Q: How does a small protein grip a surface where positively charged lysines and arginines surround exposed aromatic rings? The target is the ribonuclease P protein component from Arachidicoccus soli, and the binder is a 79-residue minibinder.

Target sequence: MSVMSQKNTYPRGEKLKSRKAINNLFLERKSFLVSPVRVYYSIRPADIGNVQAGFGSTKKYFKHAVKRNLIKRRMREAYRTQKQDLLAWAMTEHQQIDLFFLYGDNQIIDFAEIQSKIFTTLQKLIHQFDKQQKS

Starting binder: DQEDMDIMFALAFLDVARENGGLSTYLRLMRKMEAGEMTIDEAAEILAKYAPEFTPEEVRRAVKIGLEEIDVDFDGADQ

Predicted starting complex, target first:
Amino acid sequence: MSVMSQKNTYPRGEKLKSRKAINNLFLERKSFLVSPVRVYYSIRPADIGNVQAGFGSTKKYFKHAVKRNLIKRRMREAYRTQKQDLLAWAMTEHQQIDLFFLYGDNQIIDFAEIQSKIFTTLQKLIHQFDKQQKS
Amino acid sequence: DQEDMDIMFALAFLDVARENGGLSTYLRLMRKMEAGEMTIDEAAEILAKYAPEFTPEEVRRAVKIGLEEIDVDFDGADQ
């Protein structure tokens, strides 16, 4: 028999399931820092594996949009030119990986340094995900 | 860290909205709000349909964080 006949608890039960689902998404994201870039990431099974990445800077560190856009553009370009190993891993392992790179310093480092930090971040992700799949 | 929790909350909203096909709308509405052409309440009302698991207050909170605390962009989304 379906529990849809429950009268007073039905909307609360739906809200609680929705709340728990939202909390699980919130808690499933993990992060680590490769200073000054922090990556927030999650991974889940998917029929077609992929990697999606977002980039951010906070108005707390950069009041002017020109500087925020510069940092985001540098991180995006560094990611775009170096993402191929992670993308190939995600496609082979049928995983959806969602990334968000957040710049957390008030000094803008040059592109070569951003490129190095993004590379390190991506390699750490591949190693971590590969270990989890083999465990 | 309340800042980390706020960022993770906004990203959880964005994850749900993106999965429901709302990413391009989200980015467009962020630009409109920065230009003063739309309020947070108006944007949240539009974006709520992409995140039905979120209450209206939660959608407004996530939109406000996205507008006021972080400046978000995505690979390939600026087209």

A: It has to accommodate both charged and oily patches. All structures and binding effects here are computed, not measured. Each variant modifies the incumbent, the best binder so far, and is compared with it.

Q: Take Glu69Lys with Asp75Pro. In the binder's fourth helix, Glu69 grazes target Ser57, Thr58 and Lys59. In its tail, Asp75 has a backbone hydrogen bond to target Ala53, packs against Phe55 and Tyr79, and pairs with Lys83. Do these changes leave binding intact?

A: Yes, predicted binding improves, and this becomes the incumbent. Lys69 makes a backbone hydrogen bond with target Lys59, while Pro75 trades the old contacts for packing on target Phe55 and Arg76. Proline may steady the tail, though this variant cannot separate the two changes.

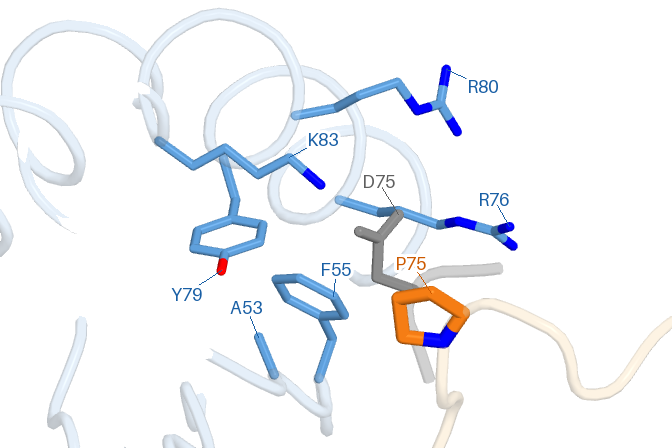
Asp75Pro near target Phe55, Arg76 and Lys83, with the old side chain gray, the new one orange and target residues blue. Only one of the repeated predictions is pictured each time, with dashes for its possible hydrogen bonds; the text goes by what most predictions agree on, which may be fewer bonds.

Q: Now Leu11Phe, Phe13Trp, Asp15Glu and Glu68Asp. In the first helix, Leu11 rests on target Arg29, Tyr40 and Phe100, and Asp15 forms a salt bridge with Arg29. Phe13 has no steady contact, and Glu68 brushes target Lys59. Does binding improve?

A: No, it is predicted to be much worse. The binder shifts, and both Phe11 and Glu15 lose target Arg29, with Glu15 hydrogen-bonding to Ser42 instead. The larger side chains may fit this patch poorly.

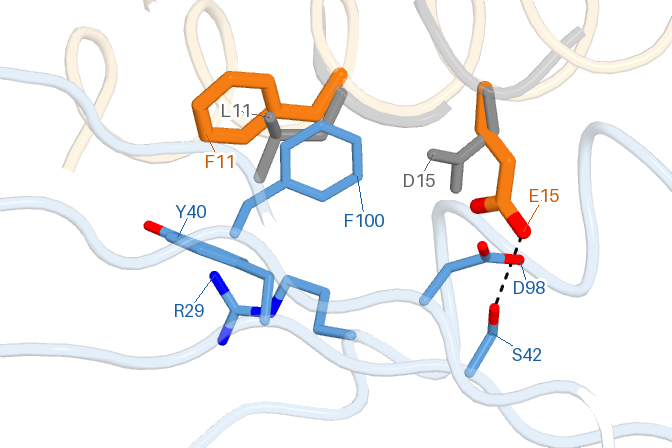
Leu11Phe and Asp15Glu near target Arg29, Tyr40, Ser42 and Phe100.

Q: Consider Glu3Tyr, Arg18Glu, Ala51Ser and Glu68Ile. Glu3 pairs with target Lys60, Arg18 hydrogen-bonds to target Gln52, Ala51 has no lasting contact, and Glu68 grazes target Lys59. Which binds more tightly, variant or incumbent?

A: The incumbent, by a wide predicted margin. Tyr3 lies against target Thr58 and Leu102 but gives up the salt bridge. Glu18 keeps its hydrogen bond. The lost charge pair is one plausible cost.

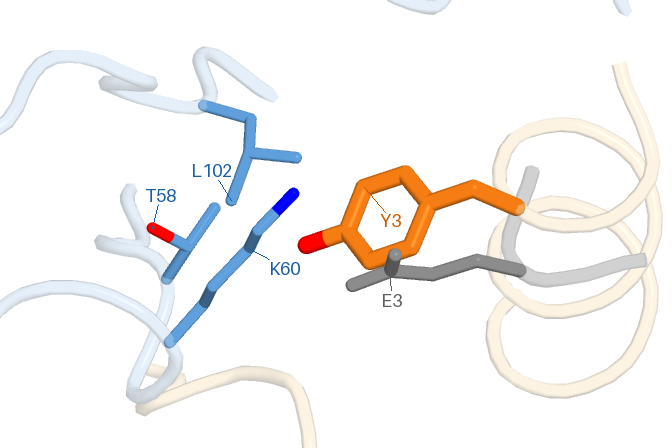
Glu3Tyr near target Thr58, Lys60 and Leu102.

Q: Binder Asp4 packs against and hydrogen-bonds to target Tyr40, Leu11 sits on target Arg29, Tyr40 and Phe100, and Glu34 pairs with target Lys59. Glu57 has no steady contact. With Asp4Glu, Leu11Phe, Glu34Asp and Glu57Leu, would binding strengthen?

A: No, it is expected to weaken. Glu4 leaves target Tyr40 for Ser31 and Arg38, while Asp34 keeps its salt bridge. Phe11 again misses target Arg29, which makes it a suspect without isolating it.

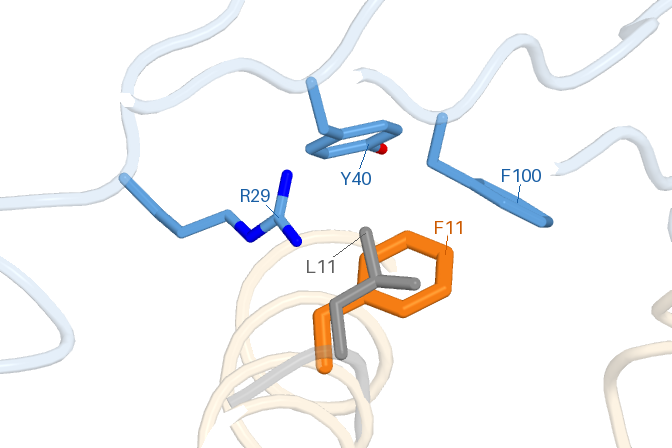
Leu11Phe near target Arg29, Tyr40 and Phe100.

Q: Ile70, at the end of the binder's fourth helix, lightly touches target Ser57, Lys59 and Leu102. Does Ile70Asn leave binding intact?

A: No, predicted binding suffers badly, and no reliable bound arrangement emerges. Such light contacts hardly explain this, but a hydrophobic side chain here may help position the binder's tail.

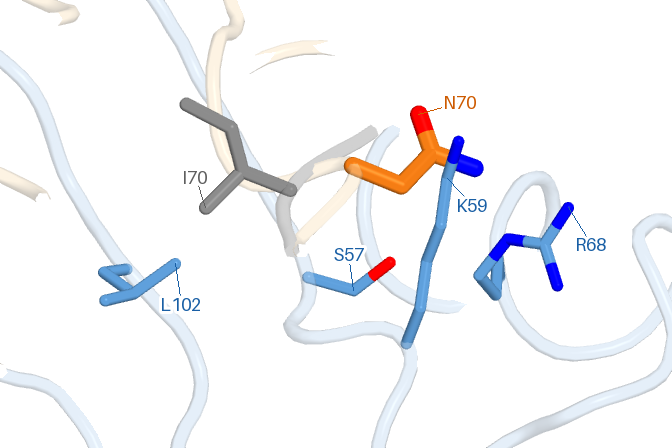
Ile70Asn, overlaid on the incumbent's pose, near target Ser57, Lys59 and Leu102.

Q: Binder Glu68 only skims target Lys59. Does Glu68Tyr improve binding?

A: Yes, in the prediction, so it is carried forward. Tyr68 also only skims that lysine, leaving the gain unexplained by contacts.

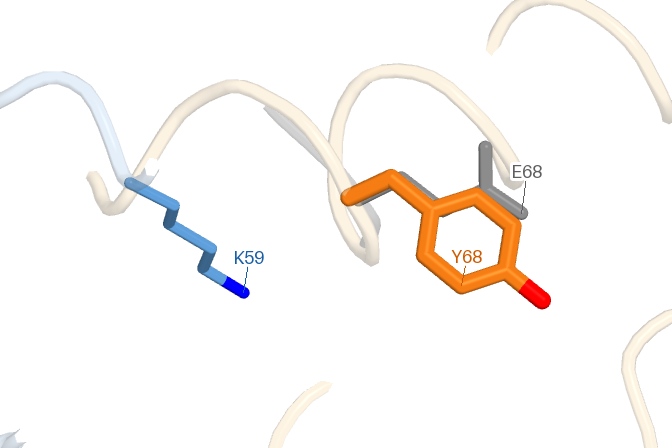
Glu68Tyr beside target Lys59.

Q: Asp4 lies against target Tyr40 and hydrogen-bonds to it, while Ile70 grazes target Ser57, Thr58, Lys59 and Leu102. Which binds more tightly, the incumbent or a variant with Asp4Asn and Ile70Met?

A: The prediction favors the incumbent. Asn4 keeps its hold on target Tyr40, and Met70 gains packing on target Phe100 and a backbone bond with Ser57. However, binder Met8 leaves target Phe26, and binder Gly66 and Lys69 lose backbone bonds to target Lys59. Those losses may outweigh the gains.

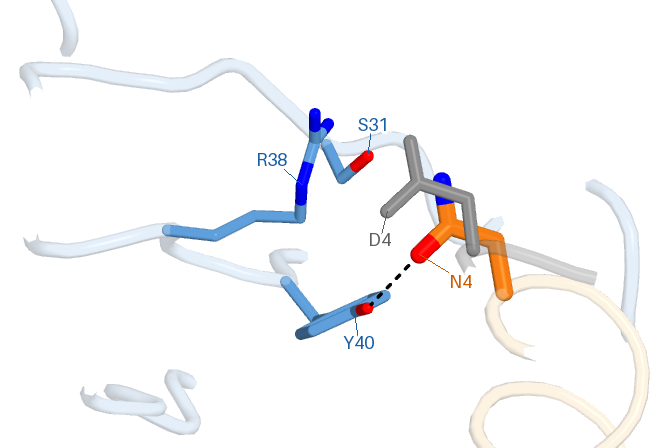
Asp4Asn near target Ser31, Arg38 and Tyr40.

Q: Suppose the binder carries Asp4Asn, Asp15Ser, Leu67Tyr and Pro75Asp. The old residues meet the target through Asp4 at Tyr40, Asp15 at Arg29, Leu67's backbone bond to Lys59, and Pro75 at Phe55 and Arg76. Would binding get stronger?

A: No, modelled binding weakens. Asn4 and Tyr67 preserve their contacts, and Asp75 recovers its original ones, but Ser15 cannot form the salt bridge with target Arg29. Losing that pair or the proline could be responsible.

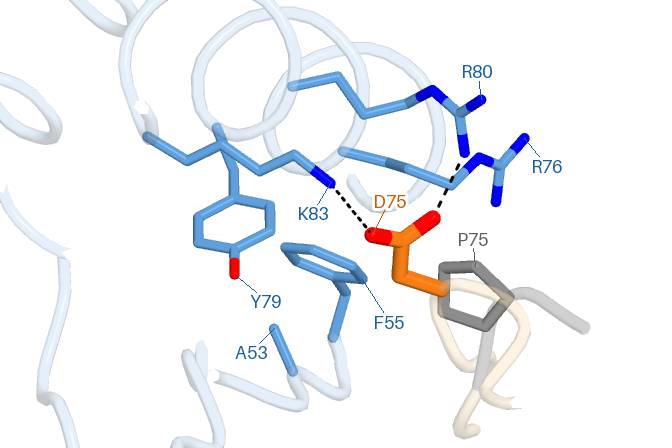
Pro75Asp near target Ala53, Phe55, Arg76 and Lys83.

Q: In the binder's tail, Val72 packs against target Phe100. Does Val72Gln leave binding intact?

A: No, the predicted damage is severe, with no dependable placement for the binder. Valine probably covers that aromatic ring in a way that a longer, polar amide cannot.

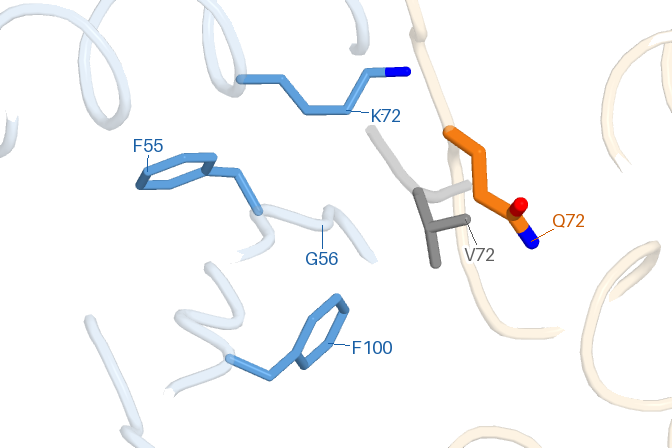
Val72Gln, overlaid on the incumbent's pose, near target Phe55, Gly56 and Phe100.

Q: Now Asp1Ser, Asp4Asn, Leu67Tyr and Ile70Met. Asp1 has no steady contact, Asp4 holds target Tyr40, Leu67 has a backbone bond to target Lys59, and Ile70 grazes that loop and Leu102. Does binding improve?

A: Yes, computed binding improves, and all four changes stay. Asn4 adds packing on target Arg38, Tyr67 packs on target Lys59, and Met70 reaches target Phe100 and Ser57. Binder Tyr68 also gains a backbone bond with target Lys59. Since Asn4 and Met70 fared worse as a pair, Tyr67 or Ser1 apparently tips the balance.

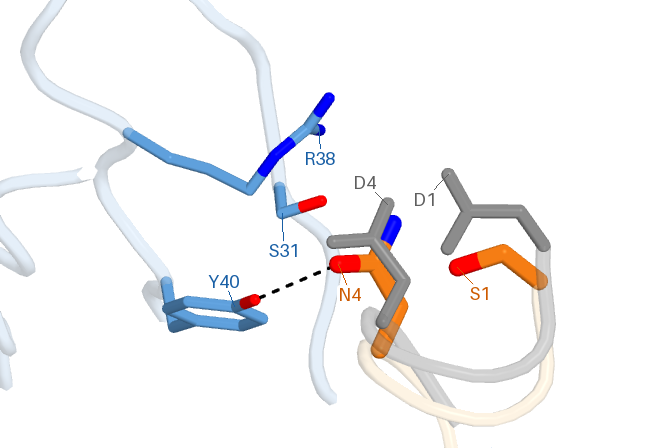
Asp4Asn and Asp1Ser, shown with target Ser31, Arg38 and Tyr40.

Q: Met5 packs on target Phe26, Leu11 on target Arg29, Tyr40 and Phe100, and Glu34 now pairs with target Lys59 and Arg68. Lys69 makes only glancing contacts. Between the incumbent and a variant with Met5Ile, Leu11Gln, Glu34Gln and Lys69Val, which binds more tightly?

A: The incumbent is predicted to, by far, and the variant cannot be placed with confidence. Putting an amide on the aromatic patch and neutralizing Glu34 are both plausible causes.

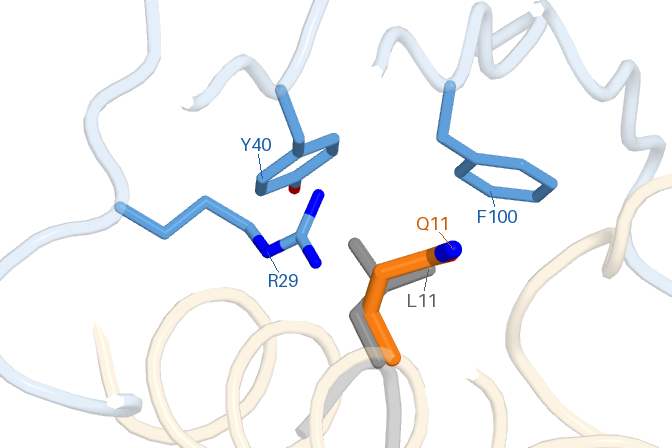
Leu11Gln, overlaid on the incumbent's pose, near target Arg29, Tyr40 and Phe100.

Q: Met30, in the binder's second helix, makes no steady target contact. Would Met30Gln strengthen binding?

A: Yes, it is predicted to, and this variant becomes the incumbent. Gln30 has no steady contact either, but binder Asp71 regains a backbone bond with target Ser57, and binder Asp15 no longer sits close to the like charge of target Asp98. The effect is presumably indirect.

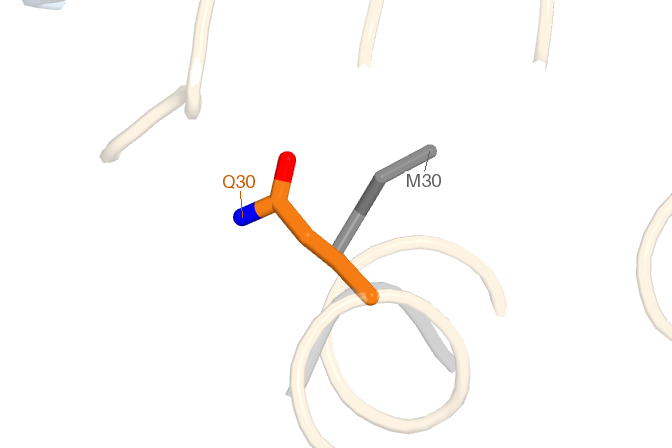
Met30Gln, with no target residue close enough to be drawn.

Q: Binder Ile7 packs against target Tyr40 and Leu102, and Ala12 brushes target Leu25 and Phe26. Do Ile7Thr and Ala12Gly leave binding intact?

A: No, predicted binding drops sharply. Thr7 keeps target Tyr40 but loses Leu102, and binder Met5 and Met8 come off target Phe26. Threonine offers less hydrophobic surface, and glycine may loosen the helix.

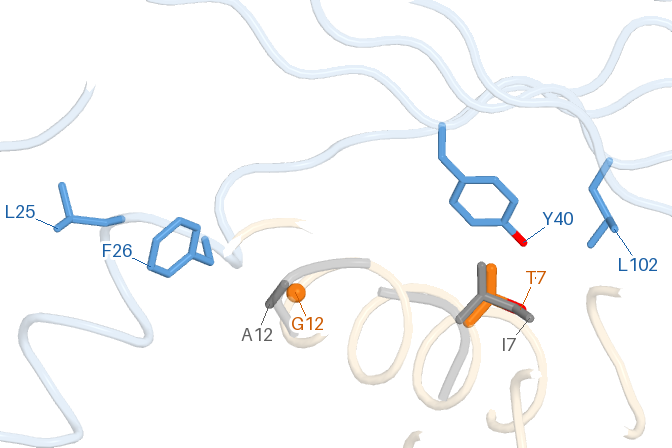
Ile7Thr and Ala12Gly near target Leu25, Phe26, Tyr40 and Leu102.

Q: Glu34, in the second helix, forms salt bridges with target Lys59 and Arg68. Does Glu34Gly improve binding?

A: No, it makes modelled binding worse. Gly34 has no steady contact, and a few contacts elsewhere lapse too. A carboxylate between these positive side chains seems useful, although glycine's flexibility could add to the cost.

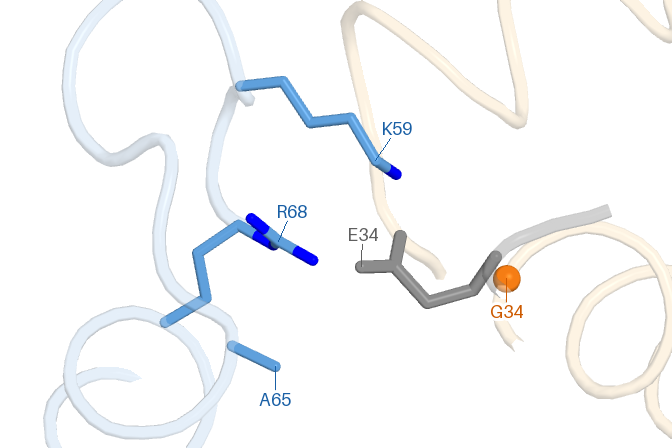
Glu34Gly near target Lys59, Ala65 and Arg68.

Q: In a binder loop, Glu53 rests against target Ser18 and Ile22. Which binds more tightly, Glu53Asp or the incumbent?

A: Neither, as they look equivalent in the prediction, so the incumbent stays. The shorter Asp53 loses target Ile22 but hydrogen-bonds to Ser18, perhaps an even trade.

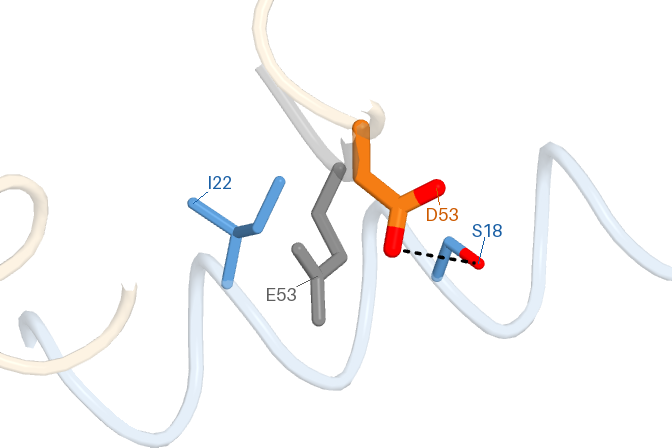
Glu53Asp near target Ser18 and Ile22.

Q: Binder Lys69 grazes target Ser57, Thr58 and Leu102. With Lys69Glu, would binding get stronger?

A: No, it is expected to stay about the same, and Lys69 remains. Glu69 makes the same faint contacts. Charge seems to matter little here, which points to Pro75 as the likelier source of the first variant's gain.

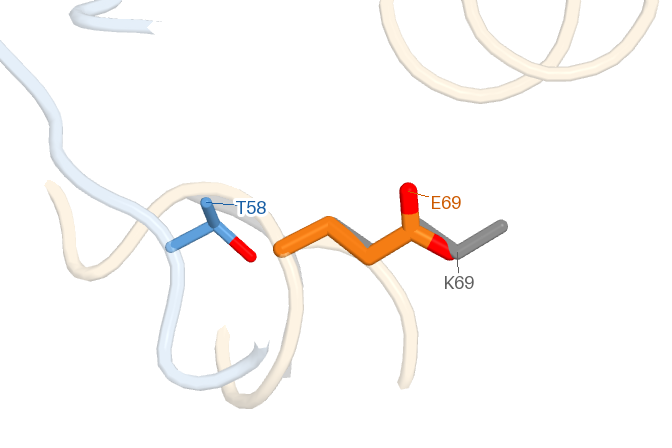
Lys69Glu beside target Thr58.

Q: Take Asn4Asp, Ile7Met, Met8Gln and Phe9Tyr. On the target, Asn4 touches Arg38 and Tyr40, Ile7 touches Tyr40 and Leu102, Met8 touches Phe26, Lys30 and Tyr40, and Phe9 brushes Phe26. Is binding left intact?

A: No, it is heavily impaired in the prediction. Met7 keeps its contacts, but Asp4 loses packing on target Arg38. Gln8 turns to the backbone of target Arg29, and it, Tyr9 and Met5 all leave target Phe26. Losing that hydrophobic packing is a likely contributor.

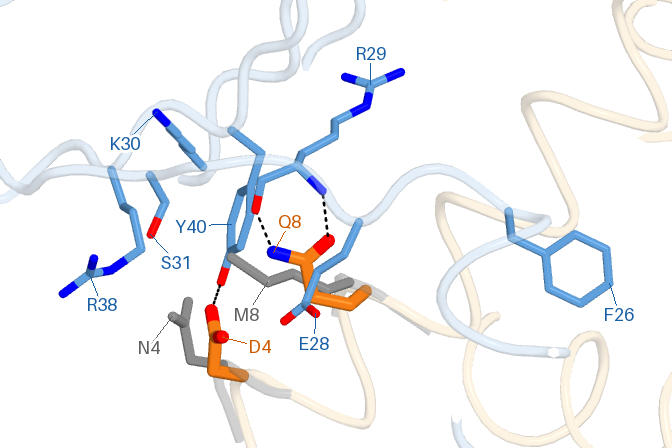
Met8Gln and Asn4Asp near target Phe26, Arg29, Arg38 and Tyr40.

Q: Asn4 packs on target Arg38 and Tyr40, hydrogen-bonding to the latter, and Glu34 pairs with target Lys59 and Arg68. Do Asn4Met and Glu34Trp improve binding?

A: No, predicted binding is far worse. Met4 retains only target Arg38, and Trp34 merely leans on target Lys59. Binder Tyr67 loses its packing there, and Tyr68 its backbone bonds. Bulk appears a poor substitute for these polar interactions.

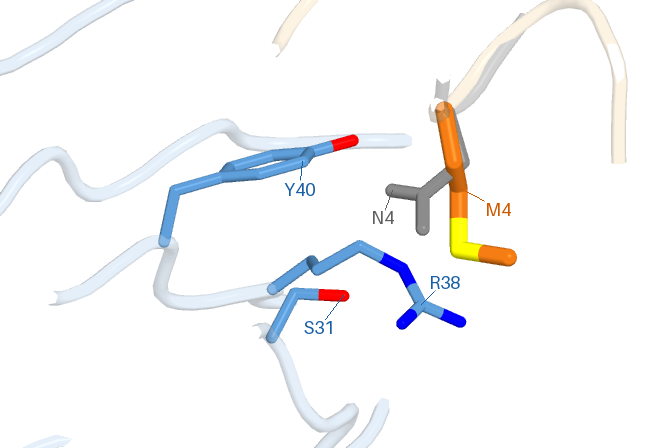
Asn4Met near target Ser31, Arg38 and Tyr40.

Q: Binder Tyr67 packs on target Lys59 and makes a backbone hydrogen bond to it. Which binds more tightly, Tyr67Leu or the incumbent?

A: The incumbent, according to the prediction. Leu67 barely reaches that lysine, although binder Tyr68 now packs on it. A flat ring probably suits the lysine's long side chain, supporting a role for Tyr67 in the earlier four-change gain.

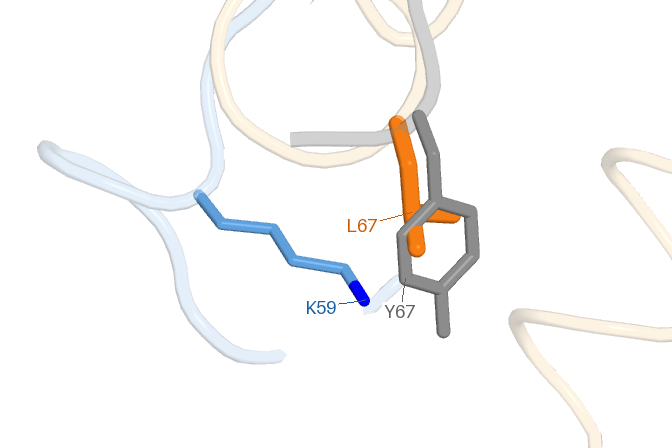
Tyr67Leu beside target Lys59.

Q: Which design is best overall?

A: The Met30Gln incumbent, which also carries Asp1Ser, Asp4Asn, Leu67Tyr, Glu68Tyr, Glu69Lys, Ile70Met and Asp75Pro. Its interface is confidently modelled, and it is predicted to bind far better than the starting binder.

Final sequence: SQENMDIMFALAFLDVARENGGLSTYLRLQRKMEAGEMTIDEAAEILAKYAPEFTPEEVRRAVKIGYYKMDVDFPGADQ

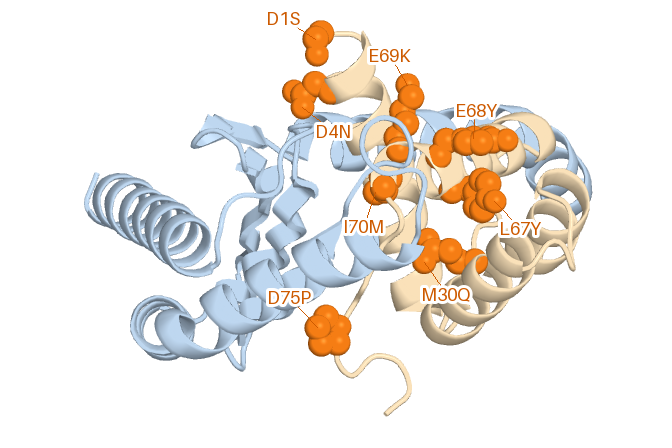
The final complex, with the target pale blue, the binder pale orange and side chains that differ from the start as orange spheres.

Q: What does this target want from a binder?

A: The predictions favor a hydrophobic center with well-placed acids around it. Binder Met5, Ile7, Met8 and Leu11 cover target Phe26, Tyr40, Phe100 and Leu102, with Asn4 hydrogen-bonding to Tyr40. The binder's tail runs along the target's strand through backbone bonds, while Met70, Val72 and Phe74 gather on target Phe100 and Pro75 rests on target Phe55.

Around that center, the favored design pairs binder Glu3 with target Lys60, Asp15 with Arg29, Glu34 with Lys59 and Arg68, Asp71 with Arg68 and Lys72, and Asp73 with Arg76. Only Glu34 among these is changed alone. More acid is not automatically better: single changes favor tyrosine at binder positions 67 and 68 and glutamine at 30, while 69 accepts either charge and 53 either acid.

The predictions argue most clearly against polar amides at binder positions 70 and 72, and against losing the acid at 34. Less directly, because other changes accompany them, they disfavor phenylalanine at 11 and polar replacements on the first helix's hydrophobic face.